Target, a bacterial peptidyl-prolyl cis-trans isomerase: MKINPAAKAAVGAKGGKEEEQHPRPKLALDAAFKKQRSGLEIYVERPGDGRKIEKGSKVTVHYEGWLADSFAPFDSSRAKRKPYTLEQGAGKVIAGWEEALAGVRQGTKLQIRIPAKLAYGPQGVPQMDIPPSANLIFKIEILKVEPPQDTPKNGRARVIA

Starting nanobody, numbered sequentially along the chain: EVQLVESGGGLVQPGGSLRLSCAASGFTFSTYWMSWVRQAPGKGLEWIGTIGPDDDTLYNPSLKSLVTISRDNSKNTLYLQMNSLRAEDTATYYCAAVNLTGFRILQSLRWYWGQGTTVTVSS

All structures and binding outcomes here are computed, not measured.

## Trial 1: positions 100, 105 and 108

The binder's CDR3 takes Leu100→Ile, Ile105→Thr and Ser108→Arg. Leu100 touches target Gln127, Ile105 lies against target Phe74, Asp75, Met128 and Ile130, and Ser108 follows the target's Gly91–Val93 loop. Relative to the starting design, the replacements make the predicted interaction weaker and are dropped.

Thr105 gains hydrogen bonds to target Asp75 and Tyr120 but loses Met128, while Arg108 trades a hydrogen bond to the target's Gly91 backbone for one to Val93. The new bonds may not repay the lost nonpolar contact, though no single replacement can be blamed.

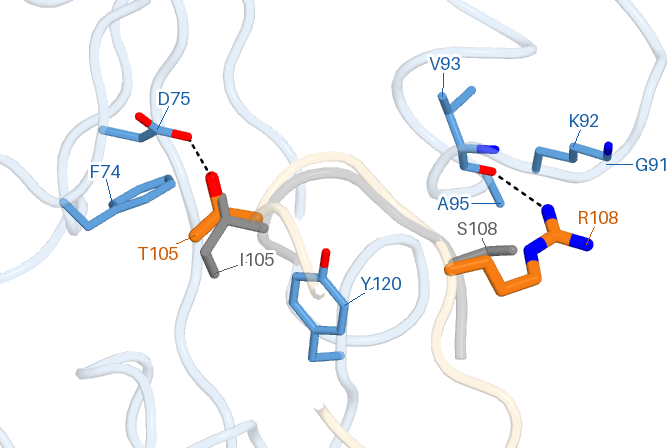
Ile105→Thr and Ser108→Arg beside target Phe74, Asp75 and Gly91–Val93, with old side chains gray, new ones orange and target residues blue. The close-ups each come from a single predicted structure, whose polar contacts are dashed; the text follows the consensus of the predictions, so the two can differ.

## Trial 2: positions 56, 104 and 105

This trial combines Asp56→Ser, Arg104→Glu and Ile105→Pro. Asp56, in CDR2, touches target Lys2 and Ile3 and forms a salt bridge with Lys8. Arg104 has no steady partner, and Ile105 covers the patch around target Phe74. With these replacements, the binder's predicted hold loosens, so none is kept.

No reliable pose emerges. Losing the salt bridge or constraining CDR3 with proline could each contribute.

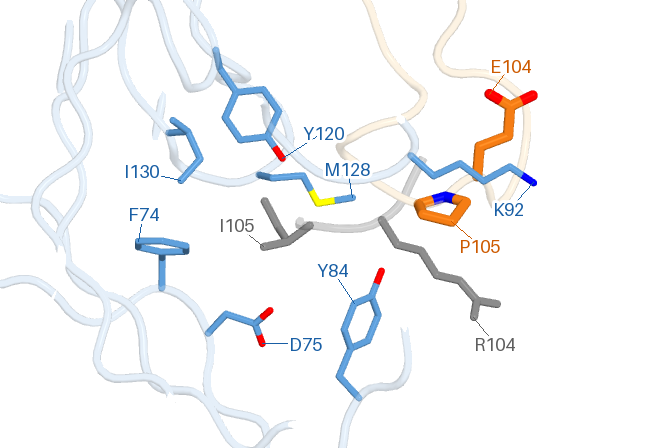
Ile105→Pro and Arg104→Glu laid onto the earlier pose, near target Phe74, Asp75, Tyr84 and Met128.

## Trial 3: positions 105, 107 and 111

CDR3 receives Ile105→Asn, Gln107→Trp and Trp111→His. Ile105 meets the target's Phe74 patch, the Gln107 backbone hydrogen-bonds to target Tyr120, and Trp111 rests on target Gln123. In silico, the set should lower affinity sharply, and it is discarded.

The binder cannot be placed with confidence. Polar asparagine may suit the largely nonpolar patch poorly, but its effect is not isolated.

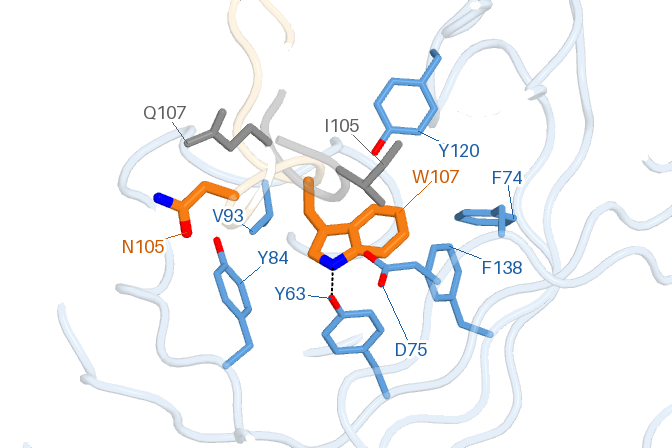
Gln107→Trp and Ile105→Asn with target Tyr63, Phe74, Tyr84 and Tyr120.

## Trial 4: positions 56, 96 and 108

The replacements are Asp56→Gly, Ala96→Leu and Ser108→Gly. Asp56 pairs with target Lys8, Ala96 at the base of CDR3 grazes target Gln123, and Ser108 hydrogen-bonds to the target backbone at Gly91 and Lys92. Against the best design so far, they are predicted to leave a much poorer binder and are set aside.

The new contacts are uncertain. Glycines could make the loops too flexible, and leucine could crowd the base of CDR3.

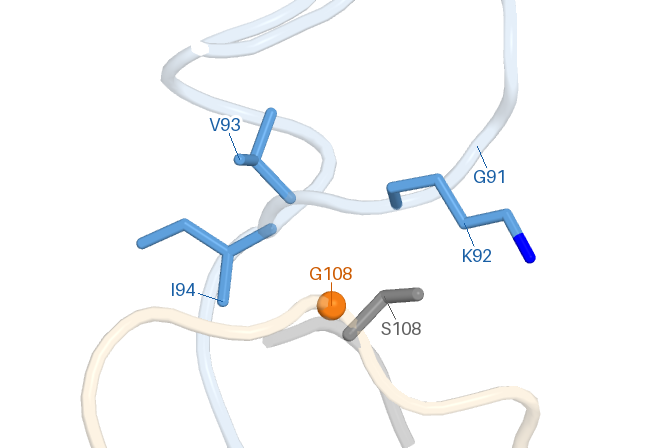
Ser108→Gly beside target Gly91, Lys92, Val93 and Ile94.

## Trial 5: position 35

Ser35→Lys changes a CDR1 residue that only brushes target Gln123. The takeaway is that predicted binding deteriorates, and serine stays.

The complex has no dependable geometry. A long, charged side chain may be hard to fit where binder Val37, Trp47 and Trp111 already gather around target Gln123.

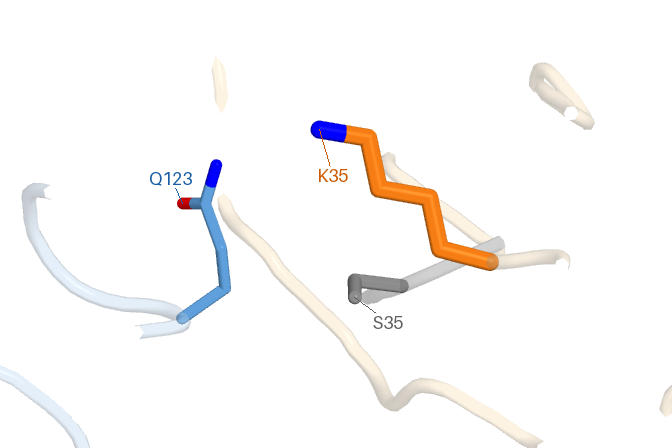
Ser35→Lys next to target Gln123.

## Trial 6: position 106

Leu106→Trp enlarges the CDR3 residue seated among target Tyr63, Tyr84, Trp97 and Phe138, its backbone hydrogen-bonded to target Ile94 and Tyr120. What this does to computed binding is weaken it, so leucine remains.

Tryptophan's placement is unresolved. The aromatic pocket probably accommodates leucine more easily than a rigid double ring.

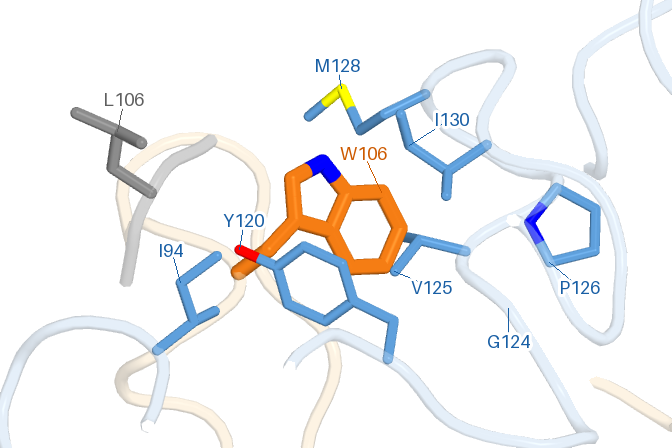
Leu106→Trp laid onto the earlier pose, with target Ile94, Tyr120, Val125 and Met128.

## Trial 7: position 103

Phe103→Ile removes a CDR3 ring that lies against target Tyr120, Val125 and Met128. Relative to the best design so far, it makes the modelled interaction far weaker and is rejected.

There is no trustworthy pose to inspect. Since isoleucine is also hydrophobic, the site seems to need the reach or flat face of a ring.

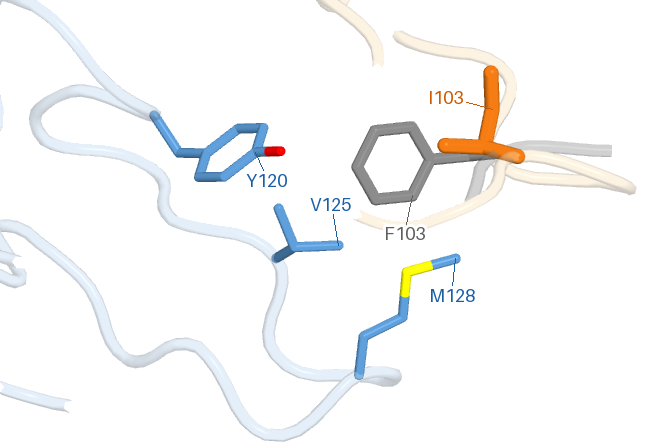
Phe103→Ile with target Tyr120, Val125 and Met128.

## Trial 8: position 109

Leu109→Arg alters a CDR3 residue resting on target Tyr120. With arginine, the predicted hold on the target loosens greatly, and the replacement is dropped.

The binding arrangement becomes uncertain. A plausible cost is placing a charge, partly shielded from water, where a nonpolar side chain sat.

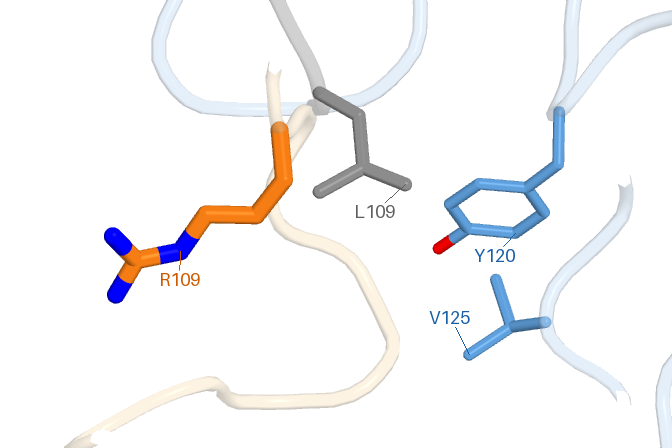
Leu109→Arg beside target Tyr120 and Val125.

## Trial 9: position 108

Ser108→Asp replaces a serine that hydrogen-bonds to the backbone of target Gly91 and Lys92 and touches Val93. In silico, this should lower affinity, so it is not kept.

No clear pose results. Aspartate cannot donate a side-chain hydrogen bond as serine does, and its charge may sit badly near backbone carbonyls.

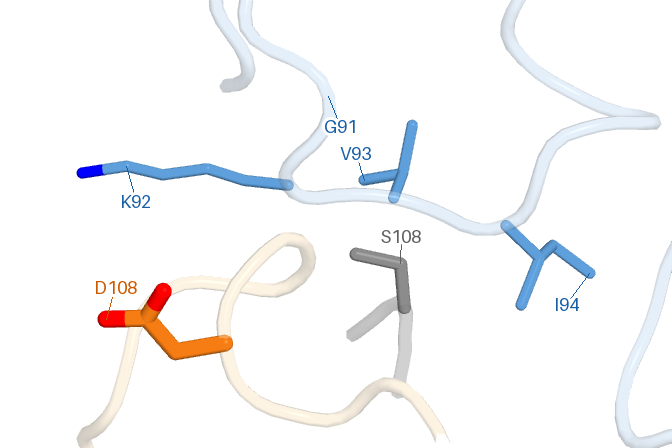
Ser108→Asp laid onto the earlier pose, beside target Gly91–Ile94.

## Trial 10: position 108

Ser108→Leu puts a nonpolar side chain in place of the same serine on the target's Gly91–Val93 loop. Against the best design so far, it is predicted to give a poorer binder and is discarded.

The contacts are again unresolved. With aspartate and leucine both unfavorable, a small residue may fit best against this backbone.

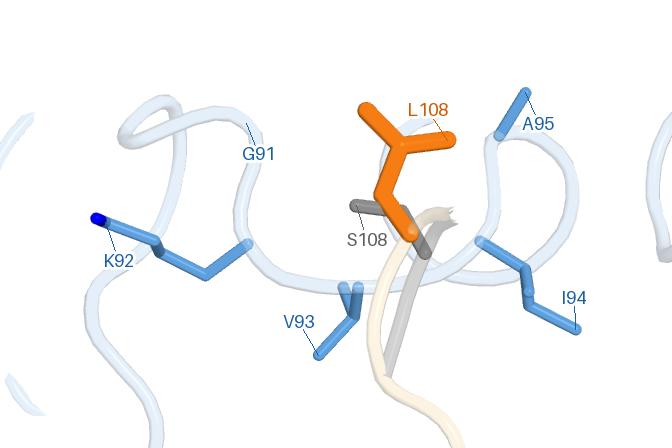
Ser108→Leu beside target Gly91–Ala95.

## Trial 11: position 57

Thr57→Ile changes a CDR2 residue that skims target Ile3 and Lys8. The takeaway is that predicted binding holds steady, and the starting design remains the best so far.

Isoleucine is equally peripheral, and binder Asp56 stops touching target Lys2. Neither that contact nor the side chain at 57 appears to matter much.

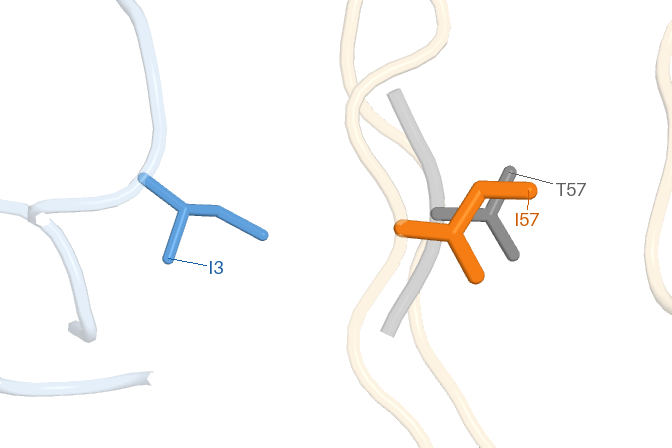
Thr57→Ile near target Ile3.

## Trial 12: positions 58, 103 and 108

Leu58→Phe, Phe103→Trp and Ser108→Ala come together. Leu58, in CDR2, touches target Ile3, Lys8, Val11 and Pro126. Phe103 meets target Tyr120, Val125 and Met128, and Ser108 lines the target's Gly91–Val93 loop. What the set does to predicted binding is strengthen it greatly, and all three are carried forward.

The pose shifts. Phe58 lies on target Pro126 and Gln127, binder Trp47 also reaches Pro126, and contacts with the target's N-terminal stretch recede. Trp103 keeps target Tyr120 and Val125, while Ala108 loses the bond to target Gly91 but retains backbone pairing with Lys92. Better seating on the target's Pro126 loop may explain the gain, though this trial cannot divide the credit.

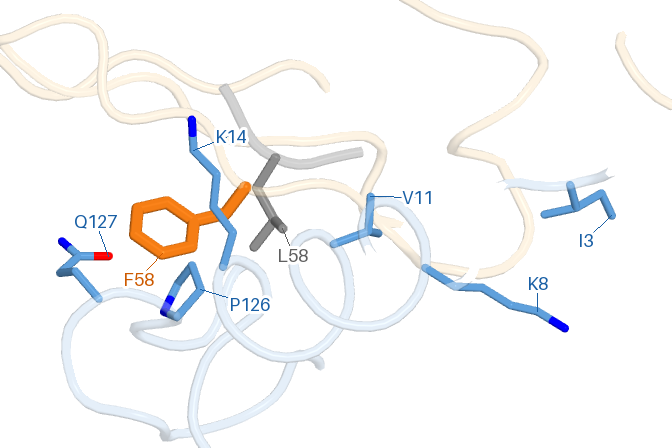
Leu58→Phe with target Ile3, Lys8, Val11, Pro126 and Gln127.

## Trial 13: position 107

Gln107→Phe replaces a CDR3 residue that now only grazes target Lys92, Val93, Ile94 and Tyr120. Relative to the best design so far, it makes the predicted interaction stronger and is kept.

Phe107 settles against target Tyr84 and Lys92. Binder Arg104 also reaches Tyr84, although it nears the like charge of target Lys80, and Ala108 loses target Val93. The ring probably supplies nonpolar contact that glutamine lacked.

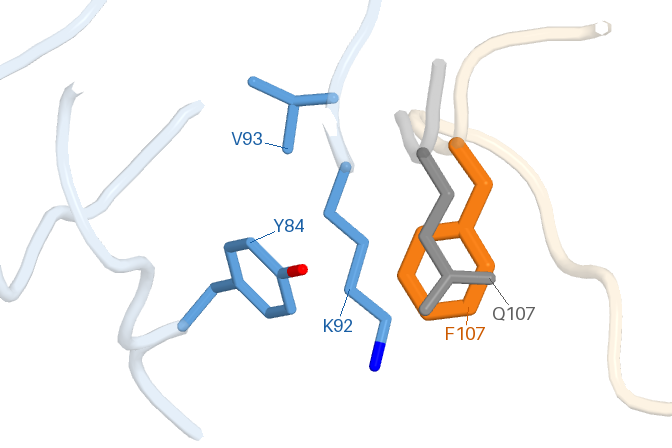
Gln107→Phe with target Tyr84, Lys92 and Val93.

## Trial 14: position 109

Leu109→Ile moves the branch point of the side chain resting on target Tyr120. With it, the binder's computed hold tightens, and isoleucine is carried forward.

Ile109 touches target Val125 as well as Tyr120, and the pose shifts. Binder Ser35 hydrogen-bonds to target Gln123, Trp103 reaches target Met128, and the Phe107 backbone bonds to target Tyr120. Taken with the arginine result, this suggests a nonpolar site where shape influences how the whole binder sits.

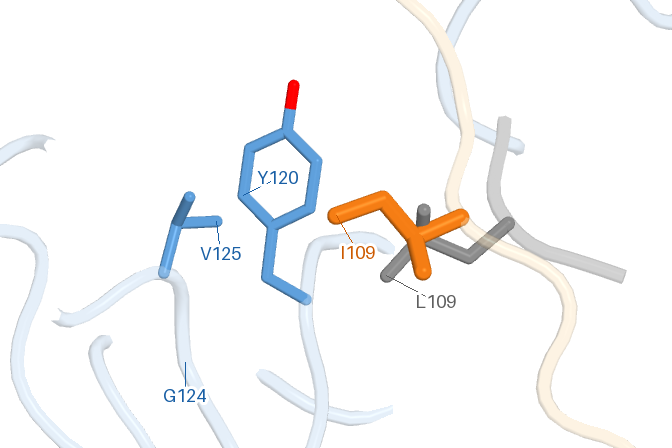
Leu109→Ile with target Tyr120, Gly124 and Val125.

## Trial 15: positions 33, 105 and 107

The replacements are Trp33→Ile, Ile105→Trp and Phe107→Val. Trp33, in CDR1, touches target Gln127, Ile105 meets target Phe74, Asp75 and Ile130, and Phe107 contacts target Lys92 and Tyr120. In silico, the combination should lower affinity substantially, and it is dropped.

The binder adopts a different pose. Ile33 keeps its partner, but Trp105 moves toward target Ser77, Lys80 and Lys82, and Val107 takes up pocket contacts that binder Leu106 made. Tryptophan may be too bulky for the original patch, pushing CDR3 out of register.

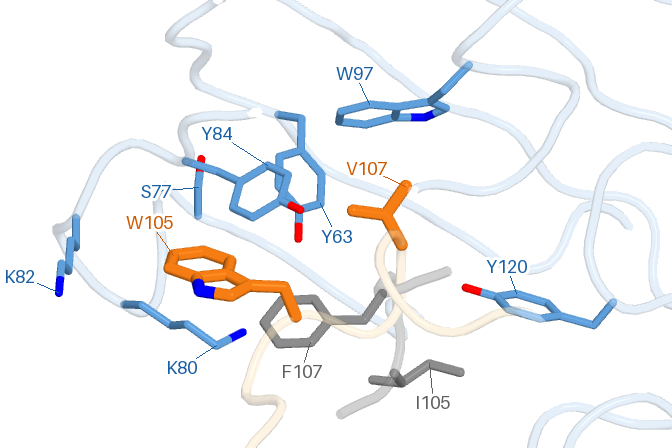
Phe107→Val and Ile105→Trp, with the old binder laid onto the new pose, near target Tyr63, Lys80, Tyr84 and Trp97.

## Trial 16: position 58

Phe58→Leu restores the starting residue where the ring rests on target Pro126 and Gln127. Against the best design so far, this is predicted to leave a much poorer binder, so phenylalanine stays.

Leucine keeps both partners and regains target Ile3 and Lys8, but the pose shifts and binder Ser35 loses its bond to target Gln123. This isolates the value of Phe58 in the present design, where its ring seems to position the binder better even though leucine touches more residues.

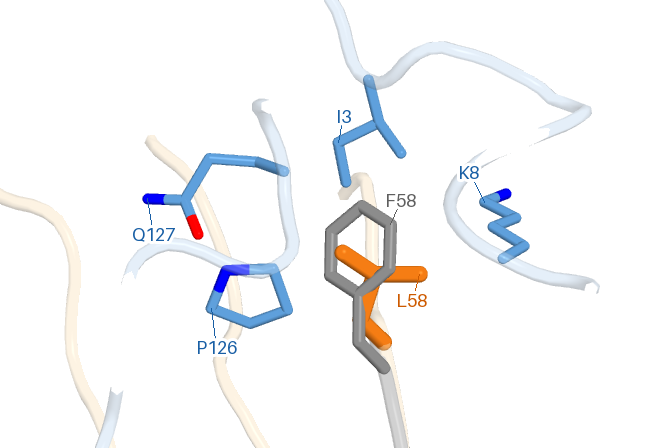
Phe58→Leu with target Ile3, Lys8, Pro126 and Gln127.

## Trial 17: position 106

Leu106→Trp recurs in the updated binder, where leucine fills the target's aromatic pocket and also touches its Val93. What this does to modelled binding is weaken it severely, and leucine is retained.

No convincing pose is found. A loss in both backgrounds supports the idea that the pocket limits side-chain size.

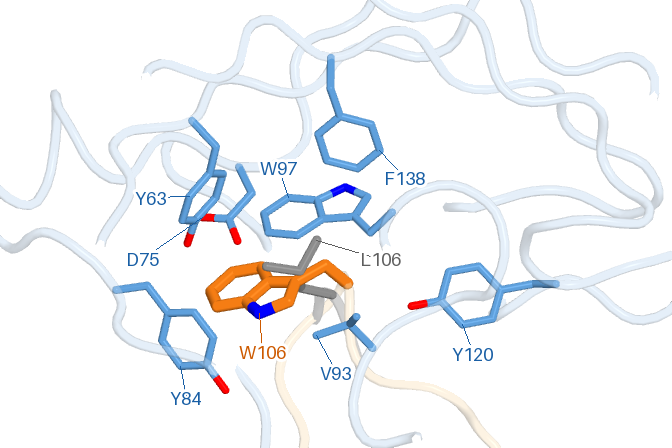
Leu106→Trp among target Tyr63, Tyr84, Val93, Trp97 and Phe138.

## Trial 18: position 100

Leu100→Glu adds a charge at a CDR3 position in faint contact with target Gln127. Relative to the best design so far, it makes the predicted interaction far weaker and is discarded.

The pose is uncertain, and so slight a contact does not explain the loss. Leucine may instead help shape CDR3.

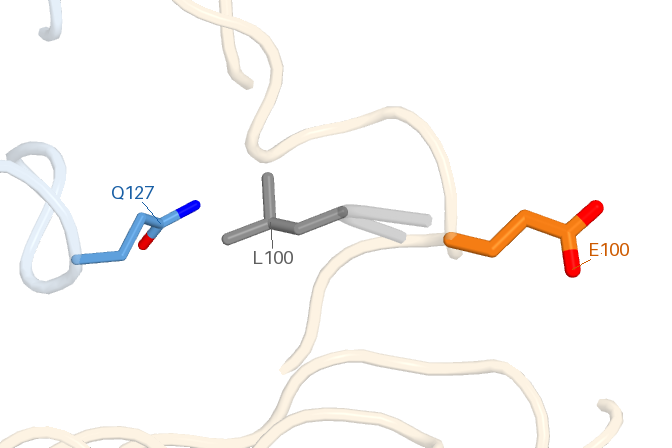
Leu100→Glu near target Gln127.

## The resulting design

The best design overall comes from trial 14 and is predicted to bind far better than the start. It carries Leu58→Phe, Phe103→Trp, Gln107→Phe, Ser108→Ala and Leu109→Ile.

Final sequence: EVQLVESGGGLVQPGGSLRLSCAASGFTFSTYWMSWVRQAPGKGLEWIGTIGPDDDTFYNPSLKSLVTISRDNSKNTLYLQMNSLRAEDTATYYCAAVNLTGWRILFAIRWYWGQGTTVTVSS

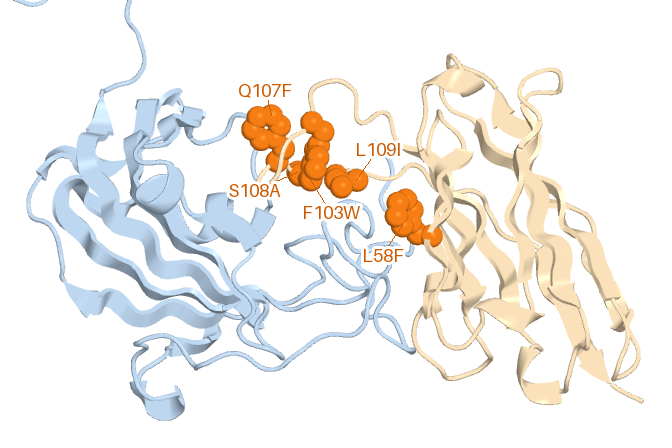
The whole final complex, with the target pale blue, the binder pale orange and side chains that differ from the start as orange spheres.

## What this target wants

The predictions favor a largely hydrophobic CDR3, with Leu106 in the target's aromatic pocket, Ile105 on the neighboring patch, and backbone hydrogen bonds to target Lys92, Ile94 and Tyr120. Around these they favor an aromatic ring at 103, phenylalanine at 107, a small residue at 108 and isoleucine at 109. The preference for Ile105 and the benefits of Trp103 and Ala108 rest only on combined replacements.

Outside CDR3, they favor Phe58 against target Pro126 and Gln127 and a small polar Ser35 beside target Gln123, on a loop that binder framework residues Val37, Leu45, Trp47 and Trp113 also contact.

The predictions argue against tryptophan at binder position 106, losing the ring at 58 or 103, and larger side chains at 108. They also disfavor the charges tried at 35, 100 and 109, even where the original residue hardly meets the target.